# Reading an antibody interface with PndC

The target is post-segregation killing protein PndC from Enterobacteriaceae: MSTVCTISVVCRDGVVRSVACHADGYLSHAGRILNTHYATWCLAEQLVLNGDMRCLRESCDCPTGHSLDTPVAGFCVFYRRDSDMDCWGNTEAREYSSVRDALVQEFQTYHYVFENGGWSVQYWDYRGRQYKALPLALRRCPE

The starting binder is an antibody Fv: VH: QITLKESGPTLVKPTQTLTLTCTFSGFSLDTPGIGLSWIRQPPGKALEWLALINYKGKNGNNPSLKSRLTVTKDTSKNQVVLTMTNMDPVDTATYYCARNQKSEGLDYWGQGTLVTVSS VL: DIQMTQSPSSLSTSVGDRVTITCRASQGIVRHLAWYQQKPGKAPKLLIYEASKLQSGVASRFSGSGSGTDFTFTISSLQPEDVATYFCQQFYILPYTFGQGTKLEIK

Structure prediction before any mutation:
Amino acid sequence: MSTVCTISVVCRDGVVRSVACHADGYLSHAGRILNTHYATWCLAEQLVLNGDMRCLRESCDCPTGHSLDTPVAGFCVFYRRDSDMDCWGNTEAREYSSVRDALVQEFQTYHYVFENGGWSVQYWDYRGRQYKALPLALRRCPE
Amino acid sequence: QITLKESGPTLVKPTQTLTLTCTFSGFSLDTPGIGLSWIRQPPGKALEWLALINYKGKNGNNPSLKSRLTVTKDTSKNQVVLTMTNMDPVDTATYYCARNQKSEGLDYWGQGTLVTVSS
Amino acid sequence: DIQMTQSPSSLSTSVGDRVTITCRASQGIVRHLAWYQQKPGKAPKLLIYEASKLQSGVASRFSGSGSGTDFTFTISSLQPEDVATYFCQQFYILPYTFGQGTKLEIK
């Protein structure tokens, strides 16, 4: 069992779209990949429009032979796109009117948010009982 | 208003192929997000999801039943057909069809039909 | 396949009592879980969808909560007509598996 995280993007239409990533959601993996390979609005939006993922990797393309059962290294595995079941599952991105709503409804220890042209990680601060945001460029969050 | 009803044989012999028809009314299987699932329940036991067919005509089968299952639809007749090959006494169950509303589960069910498999 | 495990397998309690049934998924399903009631000789009836949303026409004493892998179904005050078997089902990825059921009886 691996670390689960949520990835949210404030899209141009004002809708916040949130997806789950079921593996390797910690900062040194998911945070690094998001900040390095999904650092533009177009790439971030494209990522979440594919829905929930088994794992996050450097590319969201679908090379020949890539699937949930036989993943190709370096490519994201999306439940909706990469399974035998032709998008029938309920793994589409969830839509919210605000980041605050997404944080409440999509609670995870790590919640990555793309807004204002960049990624941040928001994590639950047990002492303060609130989310705190850290820009990923600083990479200061302890794991 | 929304109804589903299963029809077909109630007794089949081992190795025979079962064909069940679900006739429905009050909704369309061409509506995005709508599908139809088949479920069975052996007497006194848990429910088992078998298969679905979605609004695009794509189907998904429970892998525990391998390639024994085929589901087809005829939206002009408001019917969905389940075919299950190589029946065995362990397949004795009540068979249900139910409307699968994508985010809401199985919101309308047929009354069910008991299918007994014996020699 | 995602395994759904219900607890308890059976429960006997009194009219007016609070009833709690749990369902655990073998992997995360976000909130894509439904609860059904099945009375003897009848088809199941959908009560709760998306873990916590009450189906139209269902009494408000029924509720659901949870996300991820751990889900709870509650009857706030048991009524005689609530004697049934209750099932959870995940709707996240195929196959859409059911829990094994919980038989609820009145003492």
């Amino acid at each position: 069992m691996s670390t689960v995280c949520t990835i949210s993007v404030v899209c141009r239409d004002g809708v916040v779209r949130s997806v789950a990533c079921h593996a390797d959601g910690y900062l040194s993996h998911a945070g690094r990949i998001l900040n390095t390979h999904y650092a533009t609005w177009c790439l971030a939006e494209q990522l979440v429009l594919n829905g929930d993922m088994r794992c996050l990797r450097e590319s969201c393309d679908c090379p020949t032979g890539h699937s949930l059962d036989t993943p190709v290294a370096g490519f994201c595995v999306f439940y909706r796109r990469d399974s035998d079941m032709d998008c029938w599952g309920n793994t589409e991105a969830r839509e919210y009117s605000s980041v605050r709503d997404a944080l409440v409804q999509e609670f995870q220890t790590y919640h990555y948010v793309f807004e204002n042209g960049g990624w941040s990680v928001q994590y639950w601060d047990y002492r303060g009982r609130q989310y705190k945001a850290l820009p990923l460029a600083l990479r200061r969050c302890p794991e | 208003q929304i109804t589903l009803k299963e029809s077909g044989p109630t007794l089949v012999k081992p190795t025979q192929t079962l064909t069940l028809t679900c006739t429905f009314s009050g909704f369309s299987l061409d509506t995005p997000g709508i599908g139809l699932s088949w479920i069975r329940q052996p007497p006194g036991k848990a429910l088992e999801w078998l298969a679905l067919i979605n609004y695009k005509g794509k189907n998904g089968n429970n892998p525990s039943l391998k390639s024994r299952l085929t589901v087809t639809k005829d939206t002009s007749k408001n019917q969905v057909v389940l075919t299950m090959t190589n029946m065995d006494p362990v397949d004795t169950a009540t068979y249900y069809c139910a409307r699968n509303q994508k985010s809401e589960g199985l919101d309308y069910w047929g009354q069910g039909t008991l299918v007994t498999v014996s020699s | 396949d995602i395994q759904m495990t219900q607890s308890p397998s059976s429960l006997s309690t009194s009219v007016g009592d609070r009833v709690t049934i749990t369902c655990r998924a073998s992997q995360g399903i976000v909130r894509h879980l439904a609860w059904y009631q099945q009375k003897p000789g009848k088809a199941p009836k959908l009560l709760i969808y998306e873990a916590s949303k009450l189906q139209s026409g269902v009494a408000s004493r029924f509720s659901g909560s949870g996300s991820g892998t751990d889900f709870t179904f509650t009857i706030s005050s048991l009524q005689p007509e609530d004697v049934a078997t209750y099932f959870c089902q995940q709707f996240y990825i195929l196959p859409y598996t059911f829990g094994q059921g919980t038989k609820l009886e009145i003492k």

The site centers on the target's loop from M85 to E92, with H22, D52, Y79, R94 and Y96 nearby. Binder residues carry H: for the heavy chain or L: for the light, numbered sequentially along each chain; target residues have no prefix. Every structure and outcome here is computed, and none is measured. Each candidate is compared with the incumbent, the best design so far.

## Around W88 and N90

Are H:L52->F and L:R31->L worth making? Probably not, as binding is predicted to fall. Phenylalanine rests against W88 just as leucine does, but L:L31 gives up arginine's hydrogen bonds to Y96 and the Q105 backbone. H:K102 also loses its bond to the G89 backbone. Either mutation could be responsible.

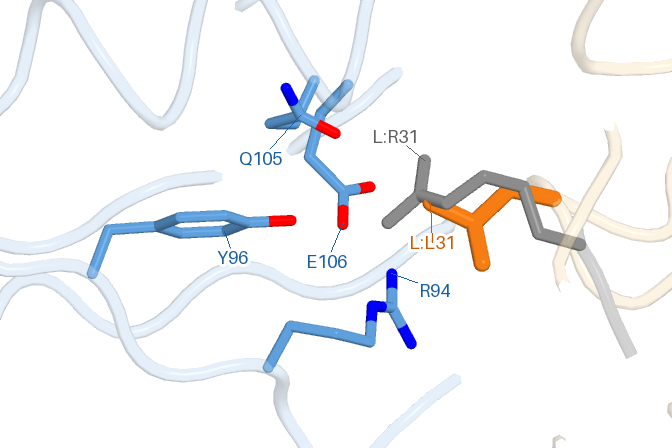
L:R31->L beside Y96 and Q105, with the old side chain gray, the new one orange and target residues blue. Here and below, any dashes link polar atoms that lie close in one sampled model; the text goes by what most predictions agree on, which may be fewer bonds.

How does affinity respond to H:G60->N with L:F91->R? Predicted affinity falls sharply, and the candidate has no reliable pose. In the incumbent, H:G60 grazes M85 and the L:F91 backbone bonds to N90. A long, charged side chain may disturb the loop presenting that backbone, though losing glycine's flexibility could also matter.

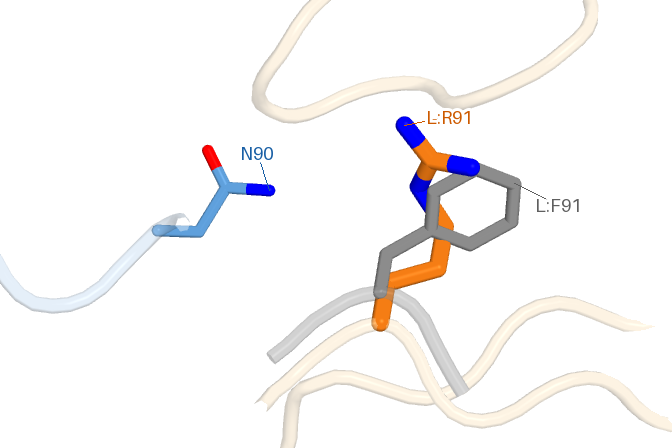
L:F91->R near N90, overlaid on the earlier design's pose.

Would H:N100->E and L:Q27->M loosen the binder's grip? No, the modelled grip tightens, and this candidate becomes the incumbent. H:E100 keeps asparagine's packing against W88 and adds a hydrogen bond, plausibly because the longer carboxylate reaches the indole NH. Where glutamine only brushes Y79, the greasier L:M27 lies against both H22 and Y79. Elsewhere, H:W49 meets M85, H:Y55 meets W88 and H:S103 bonds to N90, while H:K102 loses its backbone bond to N90.

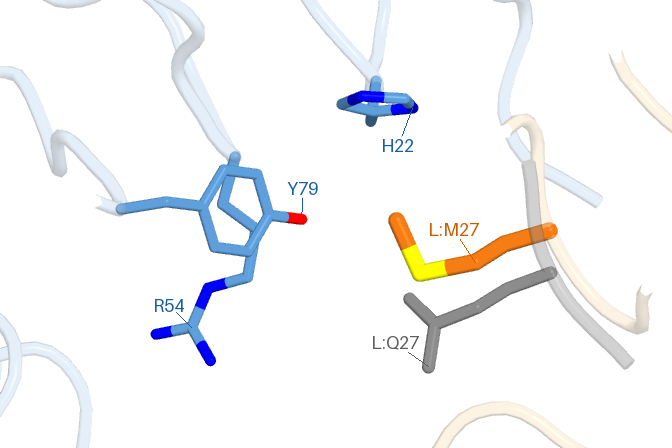
L:Q27->M with H22, R54 and Y79.

## CDR-L3 and the heavy-chain loops

Do L:Y92->T and L:I93->W leave affinity intact? No, predicted affinity drops steeply, with no dependable pose. L:Y92 hydrogen-bonds to H22 and D52, packs against D52, N90 and T91, and pairs its backbone with N90's. Threonine is probably too short to span all that, and tryptophan may crowd the spot where L:I93 meets Y79 and T91.

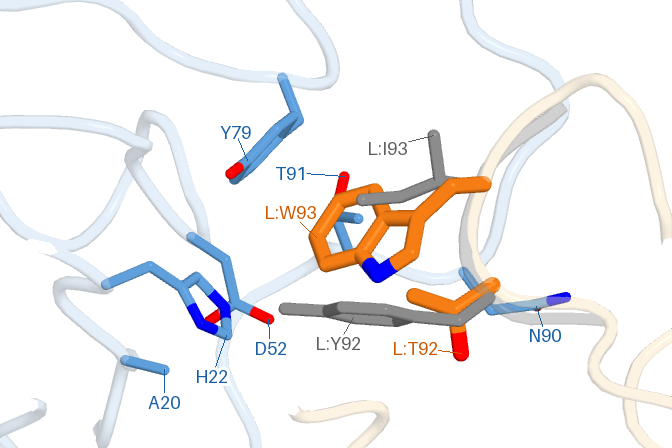
L:Y92->T and L:I93->W among H22, D52, Y79 and T91, overlaid on the earlier design's pose.

Does a candidate with L:F91->L and L:Y92->M bind better or worse? Far worse, by prediction, and it cannot be placed with confidence. Both original residues bond to N90 through their backbones. The replacements could do so in principle, which suggests that the rings or the tyrosine hydroxyl supply something hydrophobicity alone cannot.

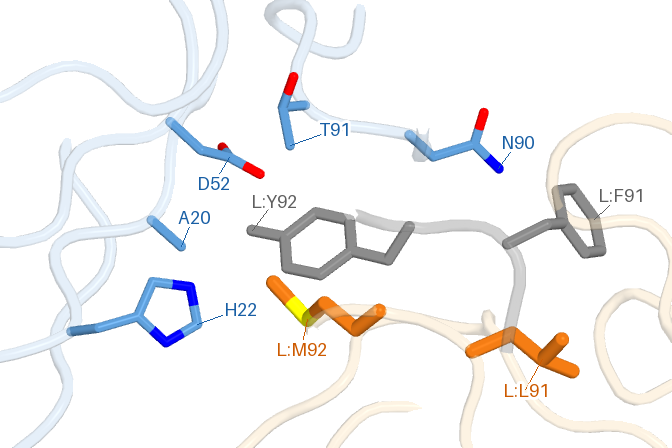
L:F91->L and L:Y92->M with H22, D52 and N90.

Is H:L52->D with L:Y92->H worthwhile? Probably not: a large loss of binding is predicted, and no clear pose emerges. Aspartate puts a charge where leucine lies against W88. Histidine is aromatic and polar but shorter than tyrosine, so it may not reach H22 and D52. Before settling on a reason for any such loss, remember that either half of a pair can cause it.

That candidate is tried just after another one, which deserves its own question: is H:N54->Y with L:L94->I worthwhile? Probably not, since binding is expected to weaken. H:Y54 still contacts W88, but L:I94 meets C87 instead of M85. The H:W49 contact with M85 disappears, as do H:Y55's packing and H:E100's hydrogen bond at W88. The new shapes may unsettle the fit around this loop.

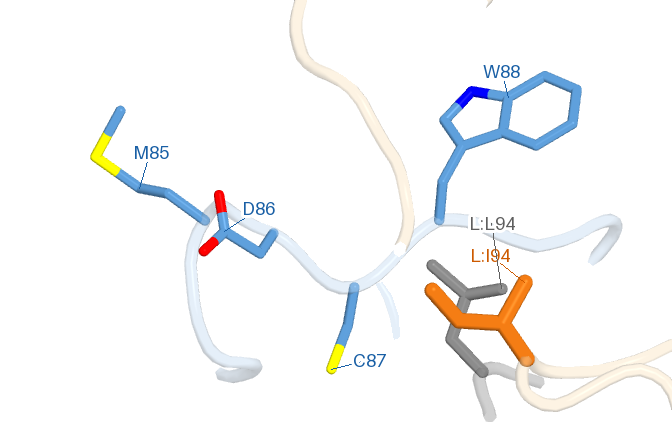
L:L94->I beside M85, C87 and W88.



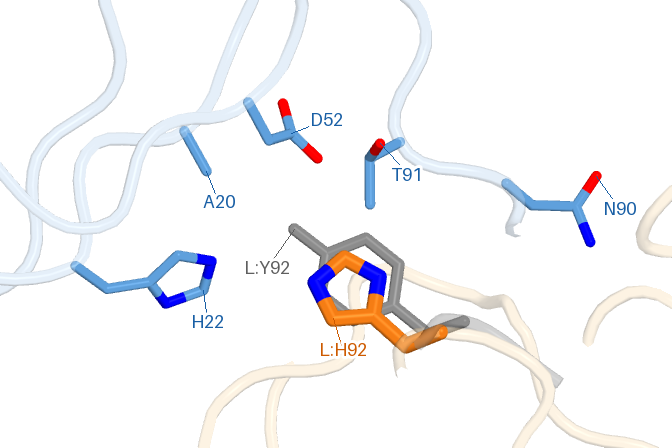
L:Y92->H near H22, D52 and N90, overlaid on the earlier design's pose.

What happens to affinity with H:G33->K and H:K58->R? Predicted affinity holds steady, so the incumbent stays. H:K33 only skims W88, as glycine does, and H:R58 extends a faint touch on D86 to D84 and M85. Both seem too peripheral to matter much. H:W49 and H:P63 lose contact with M85 at no evident cost.

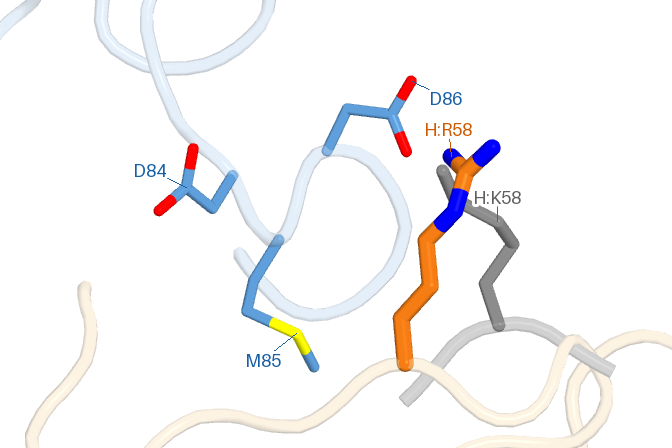
H:K58->R near D84, M85 and D86.

Would the binder lose grip with L:Y92->F and L:L94->D? Yes, its predicted grip loosens greatly and the pose shifts. Lacking the hydroxyl, L:F92 makes no hydrogen bonds to H22 or D52 and settles against V4, A20 and H22. L:D94 abandons M85, a poor partner for a carboxylate. New links from H:N54 and H:K56 to D84 evidently do not compensate.

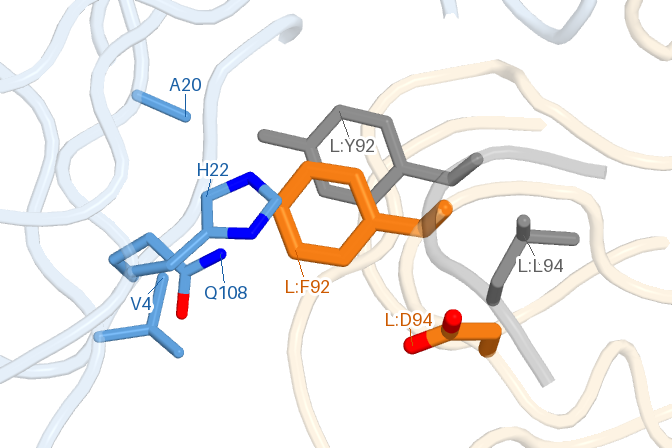
L:Y92->F and L:L94->D with V4, A20 and H22, the old binder overlaid on the new pose.

Does affinity survive H:N54->D and H:S103->Q? Yes, it is predicted to stay about level, and neither mutation is kept. H:D54 retains W88 and adds C87, while H:Q103 loses serine's side-chain bond to N90 but preserves the backbone one. That side-chain bond may be dispensable, or the changes may offset each other.

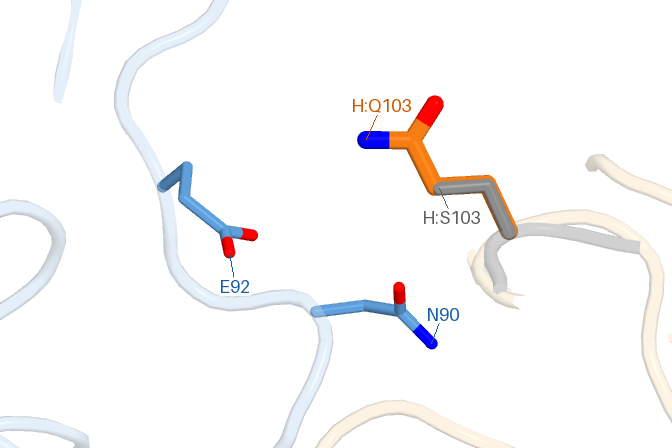
H:S103->Q beside N90 and E92.

Is binding better or worse with H:I34->L and H:E100->S? Neither: computed binding is about the same, and the incumbent stands. H:L34 remains at the fringe of W88. H:S100 still packs against that ring without glutamate's hydrogen bond, so the bond appears not to be essential here.

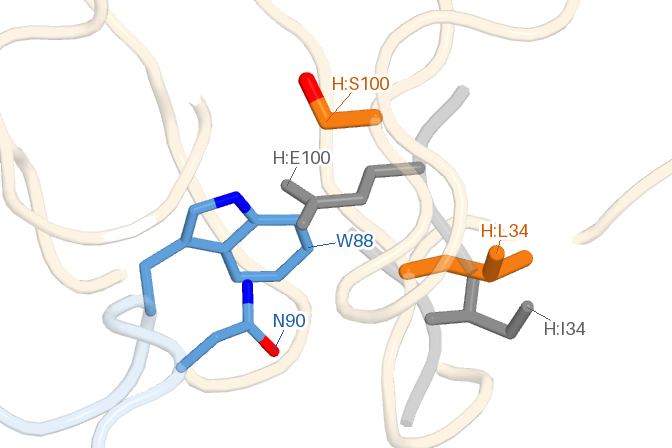
H:E100->S and H:I34->L with W88 and N90.

Do L:L94->F and L:P95->W pay off? Probably not, as weaker binding is predicted. L:F94 keeps the contact with M85 and L:W95 only grazes it, much like their predecessors, but H:W49 and H:P63 lose theirs. Two large rings may crowd the junction between the chains.

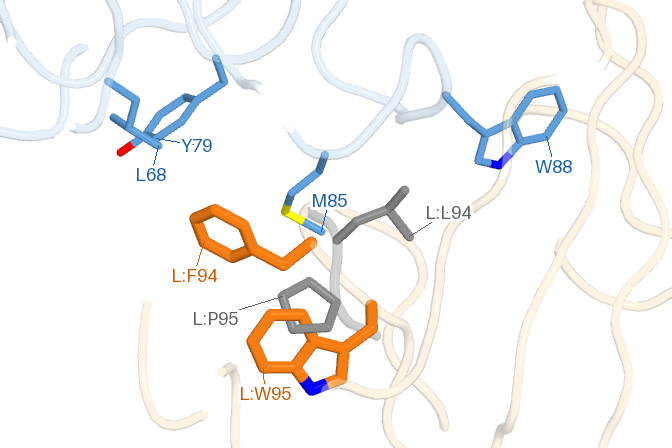
L:L94->F and L:P95->W near Y79, M85 and W88.

## CDR-L1 and its neighbors

How do H:N54->L and L:R31->H change affinity? Predicted affinity is essentially unchanged, and the pair is not carried forward. H:L54 adds C87 to the existing W88 contact, while L:H31 has no lasting contact at all. Either arginine's bonds to Y96 and Q105 count for little, or the added packing balances their loss.

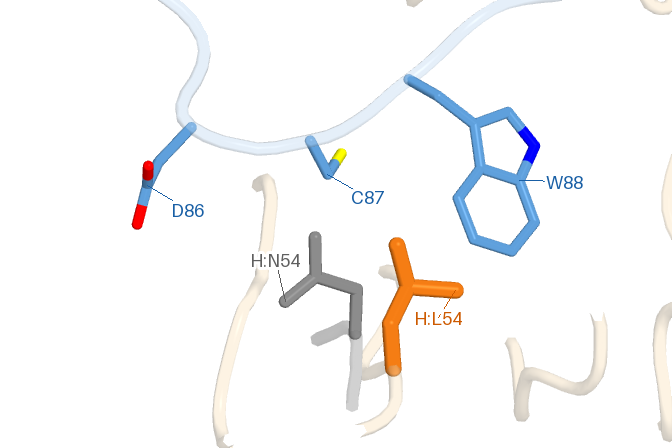
H:N54->L beside D86, C87 and W88.

Would L:R31->G with L:Y92->L weaken the grip? Yes, the modelled grip is far looser, with no trustworthy pose. Glycine cannot make arginine's side-chain bonds, and leucine cannot make tyrosine's to H22 and D52. Since the previous candidate tolerates losing the L:R31 contacts, the tyrosine is the likelier cause.

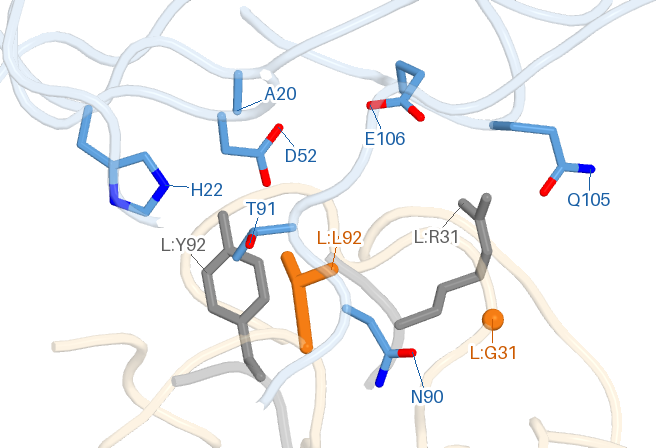
L:Y92->L and L:R31->G with H22, D52, N90 and Q105.

Do L:H32->Y and L:F91->Y leave affinity where it is? No, predicted affinity increases, making this the new incumbent. L:Y32 gives up histidine's bond to the N90 backbone but packs against R94 as well as N90, and L:Y91 keeps its backbone bond to N90. Aromatic rings often sit well against arginine, which may explain the gain, although neither mutation is tested alone. The gain comes even as L:R31 nears the like-charged R94 and loses its Q105 bond, and H:S103 loses its side-chain bond to N90.

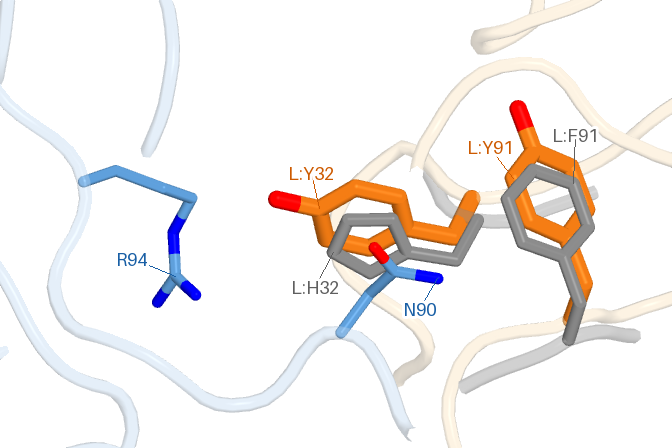
L:H32->Y and L:F91->Y with N90 and R94.

## CDR-H3 against W88

Does H:E100->V with L:M27->Q bind better or worse than this incumbent? Worse, according to the prediction. Valine touches W88 but cannot hydrogen-bond to it, and glutamine trades methionine's packing on H22 for a faint brush with Y79. The H:S103 backbone bond to N90 gives way to one from H:K102. Both mutations may contribute.

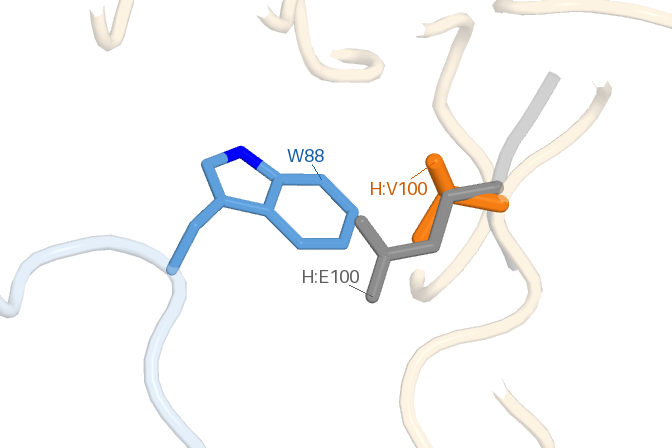
H:E100->V beside W88.

Are H:I34->L and H:E100->A worth adopting? Probably not, because binding is expected to drop. H:L34 again only skims W88, and alanine loses both the hydrogen bond and most of the packing there. Serine is tolerated alongside the same H:I34->L, which points to alanine as the problem, though that comparison involves an earlier incumbent.

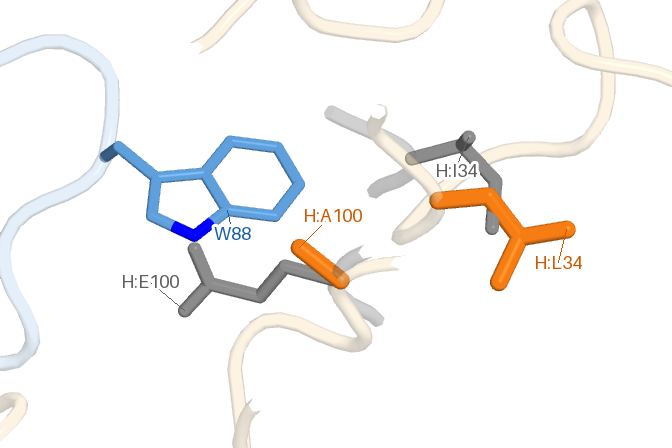
H:E100->A and H:I34->L with W88.

## What PndC wants from a binder

The best design carries H:N100->E, L:Q27->M, L:H32->Y and L:F91->Y. It is predicted to bind far better than the start, with a confidently modelled interface.

Its sequence is: VH: QITLKESGPTLVKPTQTLTLTCTFSGFSLDTPGIGLSWIRQPPGKALEWLALINYKGKNGNNPSLKSRLTVTKDTSKNQVVLTMTNMDPVDTATYYCAREQKSEGLDYWGQGTLVTVSS VL: DIQMTQSPSSLSTSVGDRVTITCRASMGIVRYLAWYQQKPGKAPKLLIYEASKLQSGVASRFSGSGSGTDFTFTISSLQPEDVATYFCQQYYILPYTFGQGTKLEIK

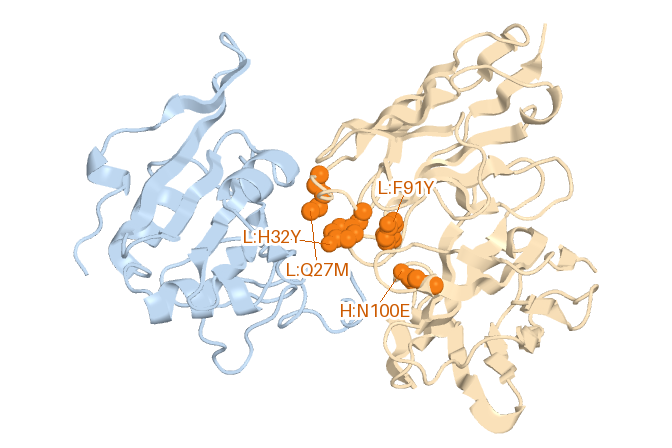
The whole final complex, with the target pale blue, the binder pale orange and side chains that differ from the start as orange spheres.

Above all, the predictions favor keeping L:Y92, which ties together H22, D52, N90 and T91. Every candidate replacing it fares far worse, although each also carries a second mutation. Around it, they favor tyrosines at L:32 and L:91 by N90, and methionine at L:27 against H22.

W88 is the other apparent anchor. The favored arrangement keeps H:L52 and puts a polar side chain that reaches the ring at H:100: glutamate is in the best design and serine is tolerated, while the valine and alanine candidates lose ground. H:54 accepts aspartate or leucine in the pairs tried. At M85, the predictions favor leucine at L:94, and argue against charge or extra bulk at that end of CDR-L3.